An aspartate on a helix of riboflavin synthase from Planctomycetota reaches into the heavy-chain loops of the antibody Fv examined here. Every structure, and every reported gain, loss or tie, is a computational estimate rather than a measurement.

The target sequence is: MFTGIVEAHVSVRSVQQVGTGARVVVPEPSADWGARPGDSISTSGCCLTVVELVADPAGGPPGLAFDLSAETLDRTWLGDLRPGSRVNLERAARLDTRLGGHLVSGHVDGVGRVTRIDERGDGGWEMHFEVPEGFERYLIEKGSITVDGVSLTVVAPRGREFRVALIPETLRRTTLGSARVGTRVHLEADQIGKWIERLLEARR

The starting Fv, numbered sequentially along each chain, is: VH: EVQLVESGGGLVKPGGSLKLSCAASGFSLEFYQMSWVRQTPEKRLEWVAMIDHIMGHKYYPDSVKGRFTISRDNAKNTLYLQMSSLRSEDTAMYYCARSNDYRPRDYWGQGTLVTVSA VL: DIQMTQSPASQSASLGESVTITCLASQTVSTYLAWYQQKPGKSPQLLIYAADELTDGVPSRFSGSGSGTKFSFKISSLQAEDFVSYYCQQRKTPSRTFGGGTKLEIK

That aspartate is Asp74. Below, binder residues are labelled heavy or light, and unlabelled residues belong to the target.

In the first round, heavy M55E + R98K weakens predicted binding. In CDR-H2, heavy Met55 packs against Tyr138, Lys194 and Arg198; glutamate forms a salt bridge with Arg198 but loses Tyr138. In CDR-H3, lysine fails to keep heavy Arg98's salt bridge to Asp74. Either loss could be responsible.

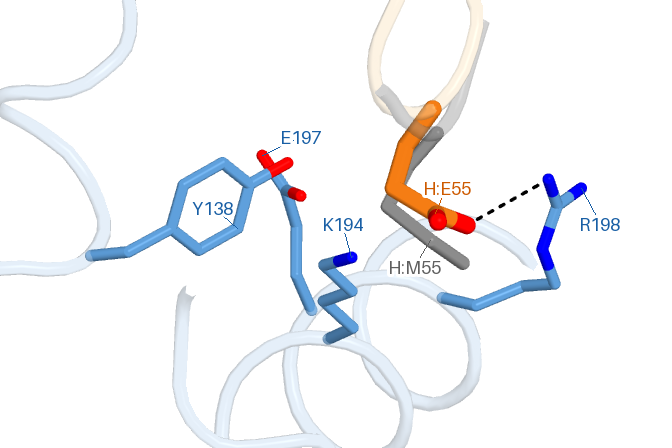
Heavy M55E near Tyr138, Lys194 and Arg198, with the old side chain gray, the new one orange and target residues blue. Throughout, dashed lines are the polar contacts of just the one model drawn; the text follows the consensus of the predictions, so the two can differ.

The binder bearing heavy S28Y + Q33N + light Y32K is predicted to engage the target far less tightly than the running best does. The original residues hydrogen-bond to Glu71, the Glu133 backbone and Glu130, respectively. The variant cannot be placed reliably, so its contacts offer no explanation.

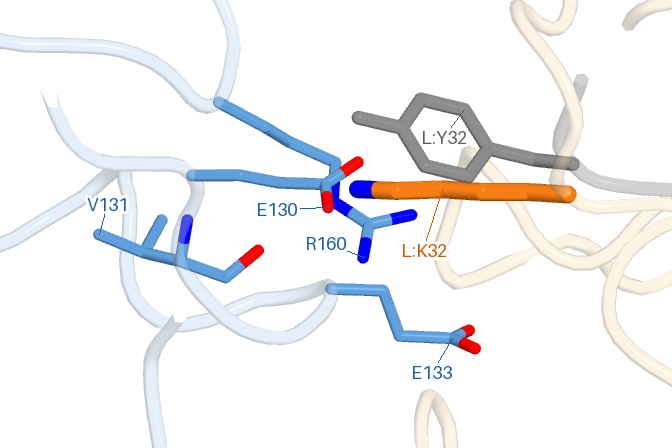
Light Y32K, laid onto the earlier pose, near Glu130 and Arg160.

My expectation is that heavy S28T + F31R + S99H strengthens binding. In CDR-H1, heavy Thr28 keeps serine's backbone hydrogen bond to Glu71 and adds another bond. Heavy Arg31 replaces phenylalanine's packing on that acid with a salt bridge, while still holding Arg75. Position 99 makes no lasting contact either way. Better pairing with Glu71 plausibly helps, and all three swaps enter the running best.

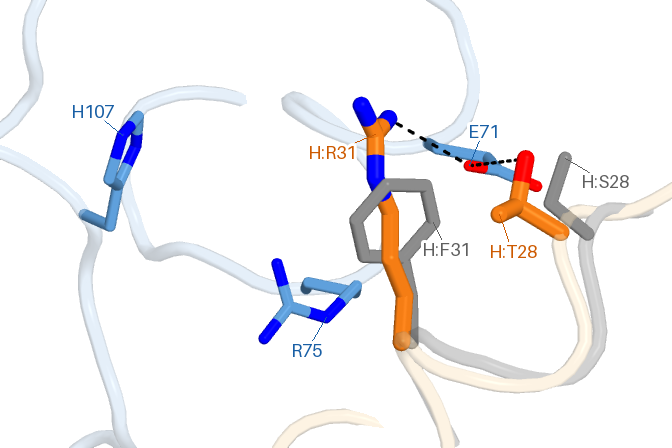
Heavy F31R and S28T beside Glu71 and Arg75.

For heavy T28S + Y32D + D101S, predicted binding deteriorates sharply. Serines at heavy 28 and 101 only graze their predecessors' partners, Glu71 and Pro132. Heavy Asp32 forms a salt bridge with Arg75, but gives up tyrosine's packing there and its hydrogen bond to Asp74. The new charge pair apparently cannot offset the combined losses.

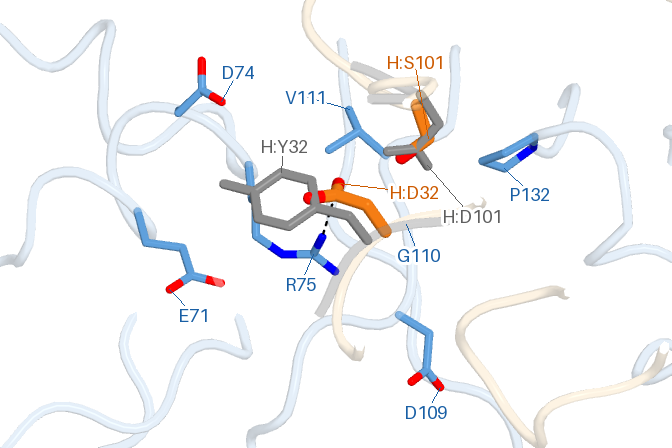
Heavy Y32D and D101S with Asp74, Arg75 and Pro132.

With heavy Y32L + G56E, computed engagement falls far below the running best. Leucine still packs against Arg75 but cannot hydrogen-bond to Asp74. That loss is a likely cause, although replacing flexible heavy Gly56 could also hurt, even though neither residue there holds the target.

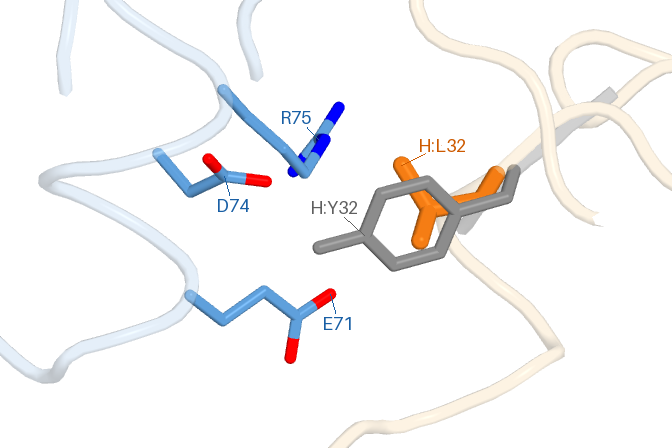
Heavy Y32L beside Glu71, Asp74 and Arg75.

Heavy R31S appears to have little effect on predicted binding, and is not kept. Serine preserves the backbone hydrogen bond to Arg75 but loses the packing there and the Glu71 salt bridge; heavy Ile54 also leaves Lys194. The salt bridge therefore seems dispensable.

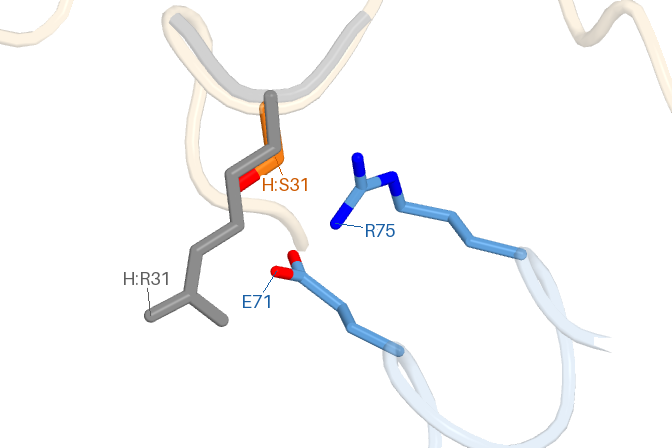
Heavy R31S beside Glu71 and Arg75.

Light Y32I weakens modelled binding. This CDR-L1 tyrosine hydrogen-bonds to Glu130 and lies against both Glu130 and Arg160. The shorter, nonpolar isoleucine hardly reaches either, and heavy Met55 loses Tyr138. Reach, polarity or both may matter.

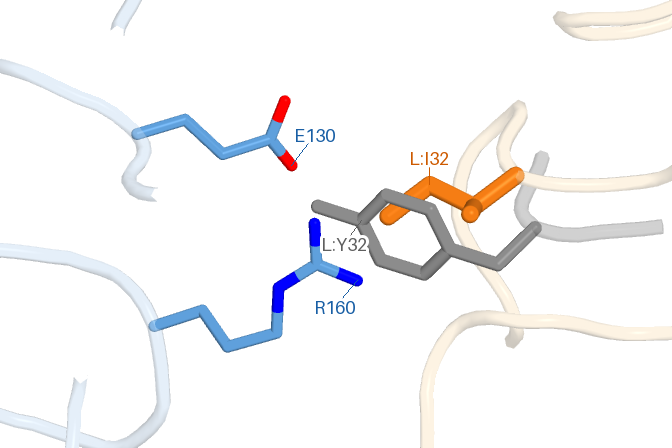
Light Y32I beside Glu130 and Arg160.

The binder bearing heavy M55D + light T93N is expected to engage much less tightly than the running best. Aspartate loses all of methionine's packing, and asparagine loses threonine's faint touch on Glu133. The pose shifts, breaking heavy Arg31's bridge to Glu71 and heavy Arg103's bond to the Asp74 backbone. An acid may suit heavy 55 poorly despite the basic neighbours, though neither acid is tested alone.

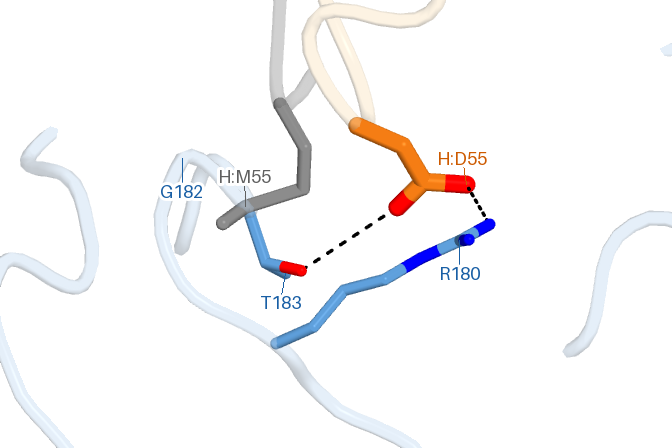
Heavy M55D, with the old binder laid onto the new pose, near Arg180, Gly182 and Thr183.

I expect heavy D52S to leave binding about unchanged. The aspartate only brushes Arg137 and Tyr138, and serine makes no lasting contact. Heavy Ile54 and Met55 lose packing on Phe135 and Tyr138, respectively, at little apparent cost. The running best keeps its aspartate.

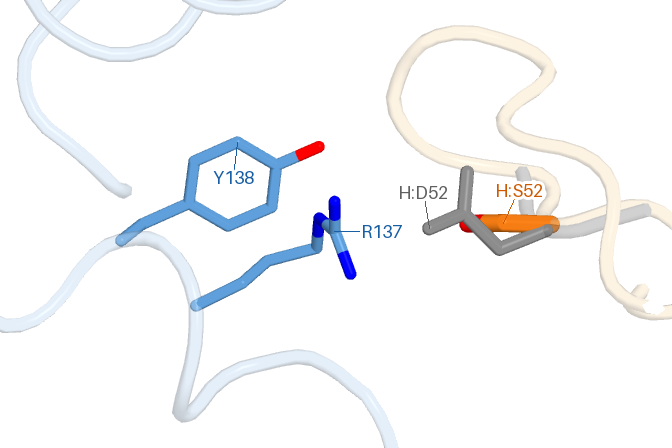
Heavy D52S near Arg137 and Tyr138.

For heavy P104G, predicted binding improves. Neither residue holds the target, but neighbouring heavy Arg105 gains a salt bridge to Asp74, while heavy Asp101 leaves Pro132. Exchanging rigid proline for glycine probably lets CDR-H3 bring the arginine into reach. The swap joins the running best.

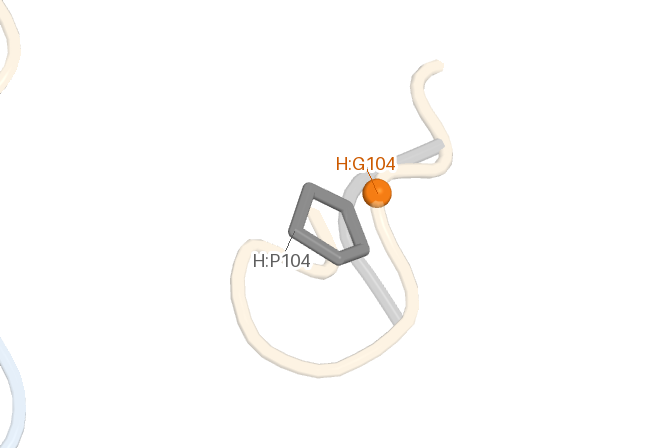
Heavy P104G, with no target residue close enough to draw.

Light Y32F reduces computed engagement relative to the running best. Phenylalanine preserves the packing on Glu130 and Arg160 but cannot hydrogen-bond to Glu130. Since only the hydroxyl is removed, this bond appears valuable in itself.

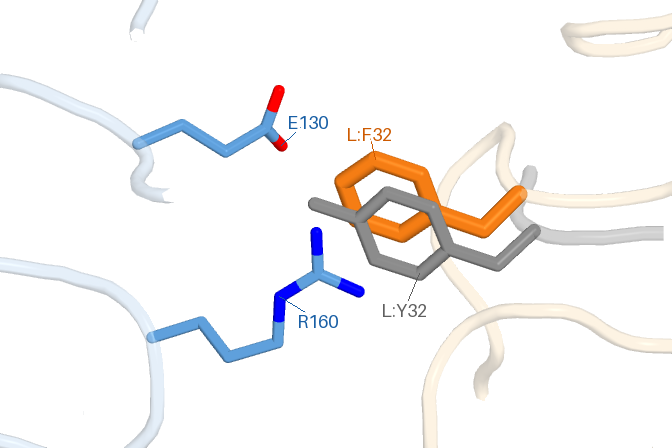
Light Y32F beside Glu130 and Arg160.

Heavy Y32F + Q33M + D101F appears to impair binding in the model. Heavy Phe32 packs against the helix but loses the Asp74 hydrogen bond, and methionine, like glutamine, only skims Glu133. Heavy Phe101 removes a like-charge approach to Glu133 and packs against Arg75 and Gly110, while light Glu53 gains a bridge to Arg184. However, heavy Asn100 loses its bonds to Asp74, and heavy Arg103 its bond to the Leu73 backbone. These losses may outweigh the gains.

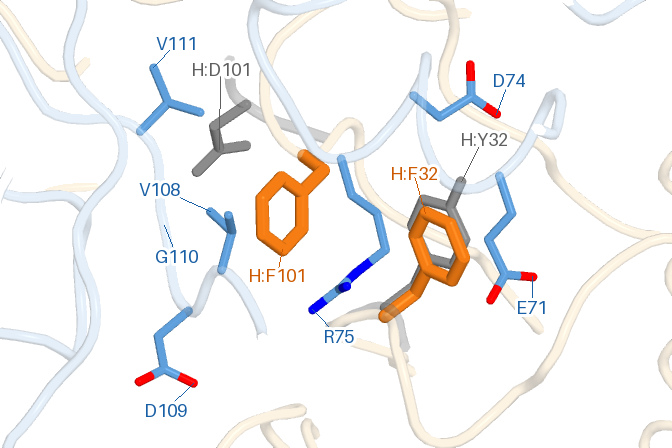
Heavy Y32F and D101F with Asp74, Arg75 and Gly110.

Heavy R105L greatly weakens predicted binding. Leucine cannot replace the salt bridge to Asp74. Heavy Asn100 also loses the Asp74 backbone, and heavy Tyr102 its bond to Asp80, despite new packing on Pro132 and Glu133. The arginine thus seems to steady the surrounding loop as well as supply charge.

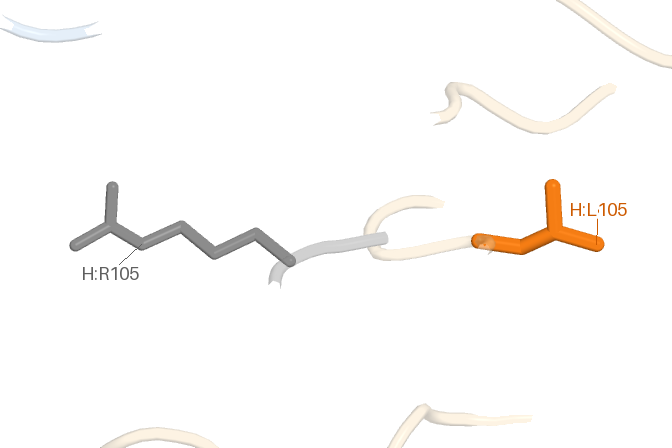
Heavy R105L, with the old binder laid onto the new pose and no target residue close enough to draw.

The binder bearing heavy M55V + Y102F is predicted to engage more tightly than the running best, and replaces it. Valine retains only methionine's packing on Lys194, but nearby heavy His57 and the heavy Lys58 backbone gain hydrogen bonds to Glu201. Heavy Phe102 surrenders tyrosine's bond to Asp80 and adds Thr76 to its packing against Trp77, Val111 and Arg184. A resettled CDR-H2 or a better-seated ring could explain the gain.

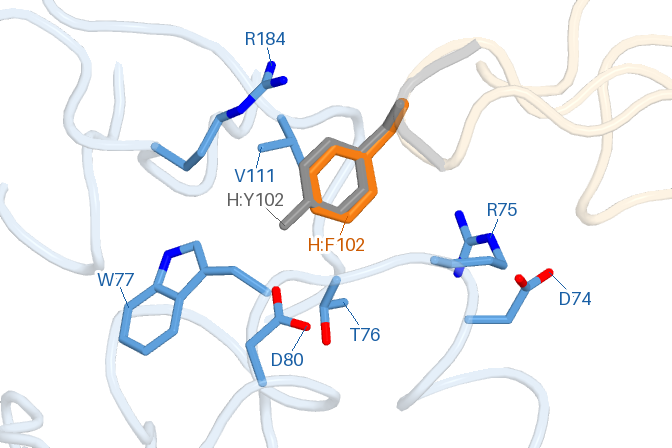
Heavy Y102F among Thr76, Trp77, Asp80, Val111 and Arg184.

My expectation is that heavy N100G + F102Y + light Y32F weakens binding. Glycine forfeits asparagine's hydrogen bonds to Asp74, and heavy Asp101 now sits near that like charge instead of Glu133. Heavy Tyr102 regains Asp80 but loses Thr76. The light chain loses hydrogen bonds to Glu130 and Arg160. Light Y32F is already unfavourable alone, so the heavy swaps' share is uncertain.

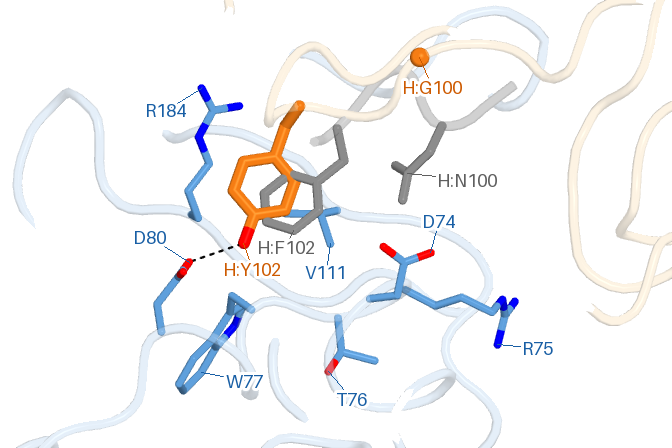
Heavy F102Y and N100G with Asp74, Thr76, Trp77 and Asp80.

The best design overall carries heavy S28T + F31R + M55V + S99H + Y102F + P104G. It is predicted to bind far better than the start, with a confidently modelled interface.

Its sequence is: VH: EVQLVESGGGLVKPGGSLKLSCAASGFTLERYQMSWVRQTPEKRLEWVAMIDHIVGHKYYPDSVKGRFTISRDNAKNTLYLQMSSLRSEDTAMYYCARHNDFRGRDYWGQGTLVTVSA VL: DIQMTQSPASQSASLGESVTITCLASQTVSTYLAWYQQKPGKSPQLLIYAADELTDGVPSRFSGSGSGTKFSFKISSLQAEDFVSYYCQQRKTPSRTFGGGTKLEIK

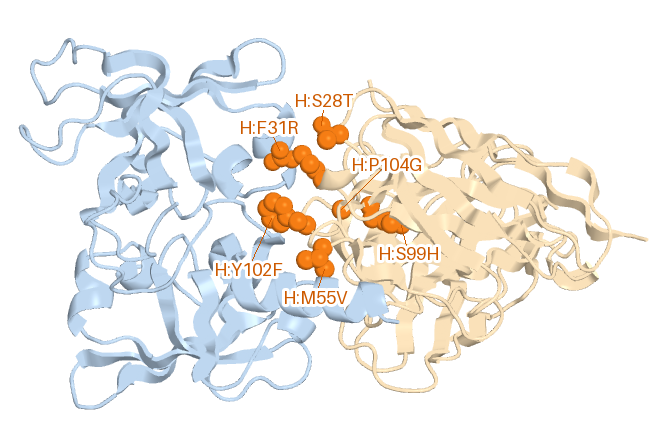
The final complex, with the target pale blue, the binder pale orange and side chains that differ from the start as orange spheres.

The predictions favor surrounding Asp74 with positive charge from heavy Arg98 and Arg105 and hydrogen bonds from heavy Tyr32 and Asn100, with glycine at heavy 104 apparently freeing the loop. Heavy Arg103, never varied, ties the adjoining backbone and Asp80 to CDR-H3. Light 32 needs tyrosine's ring and hydroxyl for Glu130 and Arg160.

On evidence from combined swaps, the models also favor threonine at heavy 28 for Glu71, phenylalanine at heavy 102 against Trp77 and Val111, and a small hydrophobic residue at heavy 55 against Lys194. Heavy 31 and 52 tolerate serine. They argue against acids at heavy 32 or 55, and against trading hydrogen bonds to Asp74 or Glu130 for packing alone.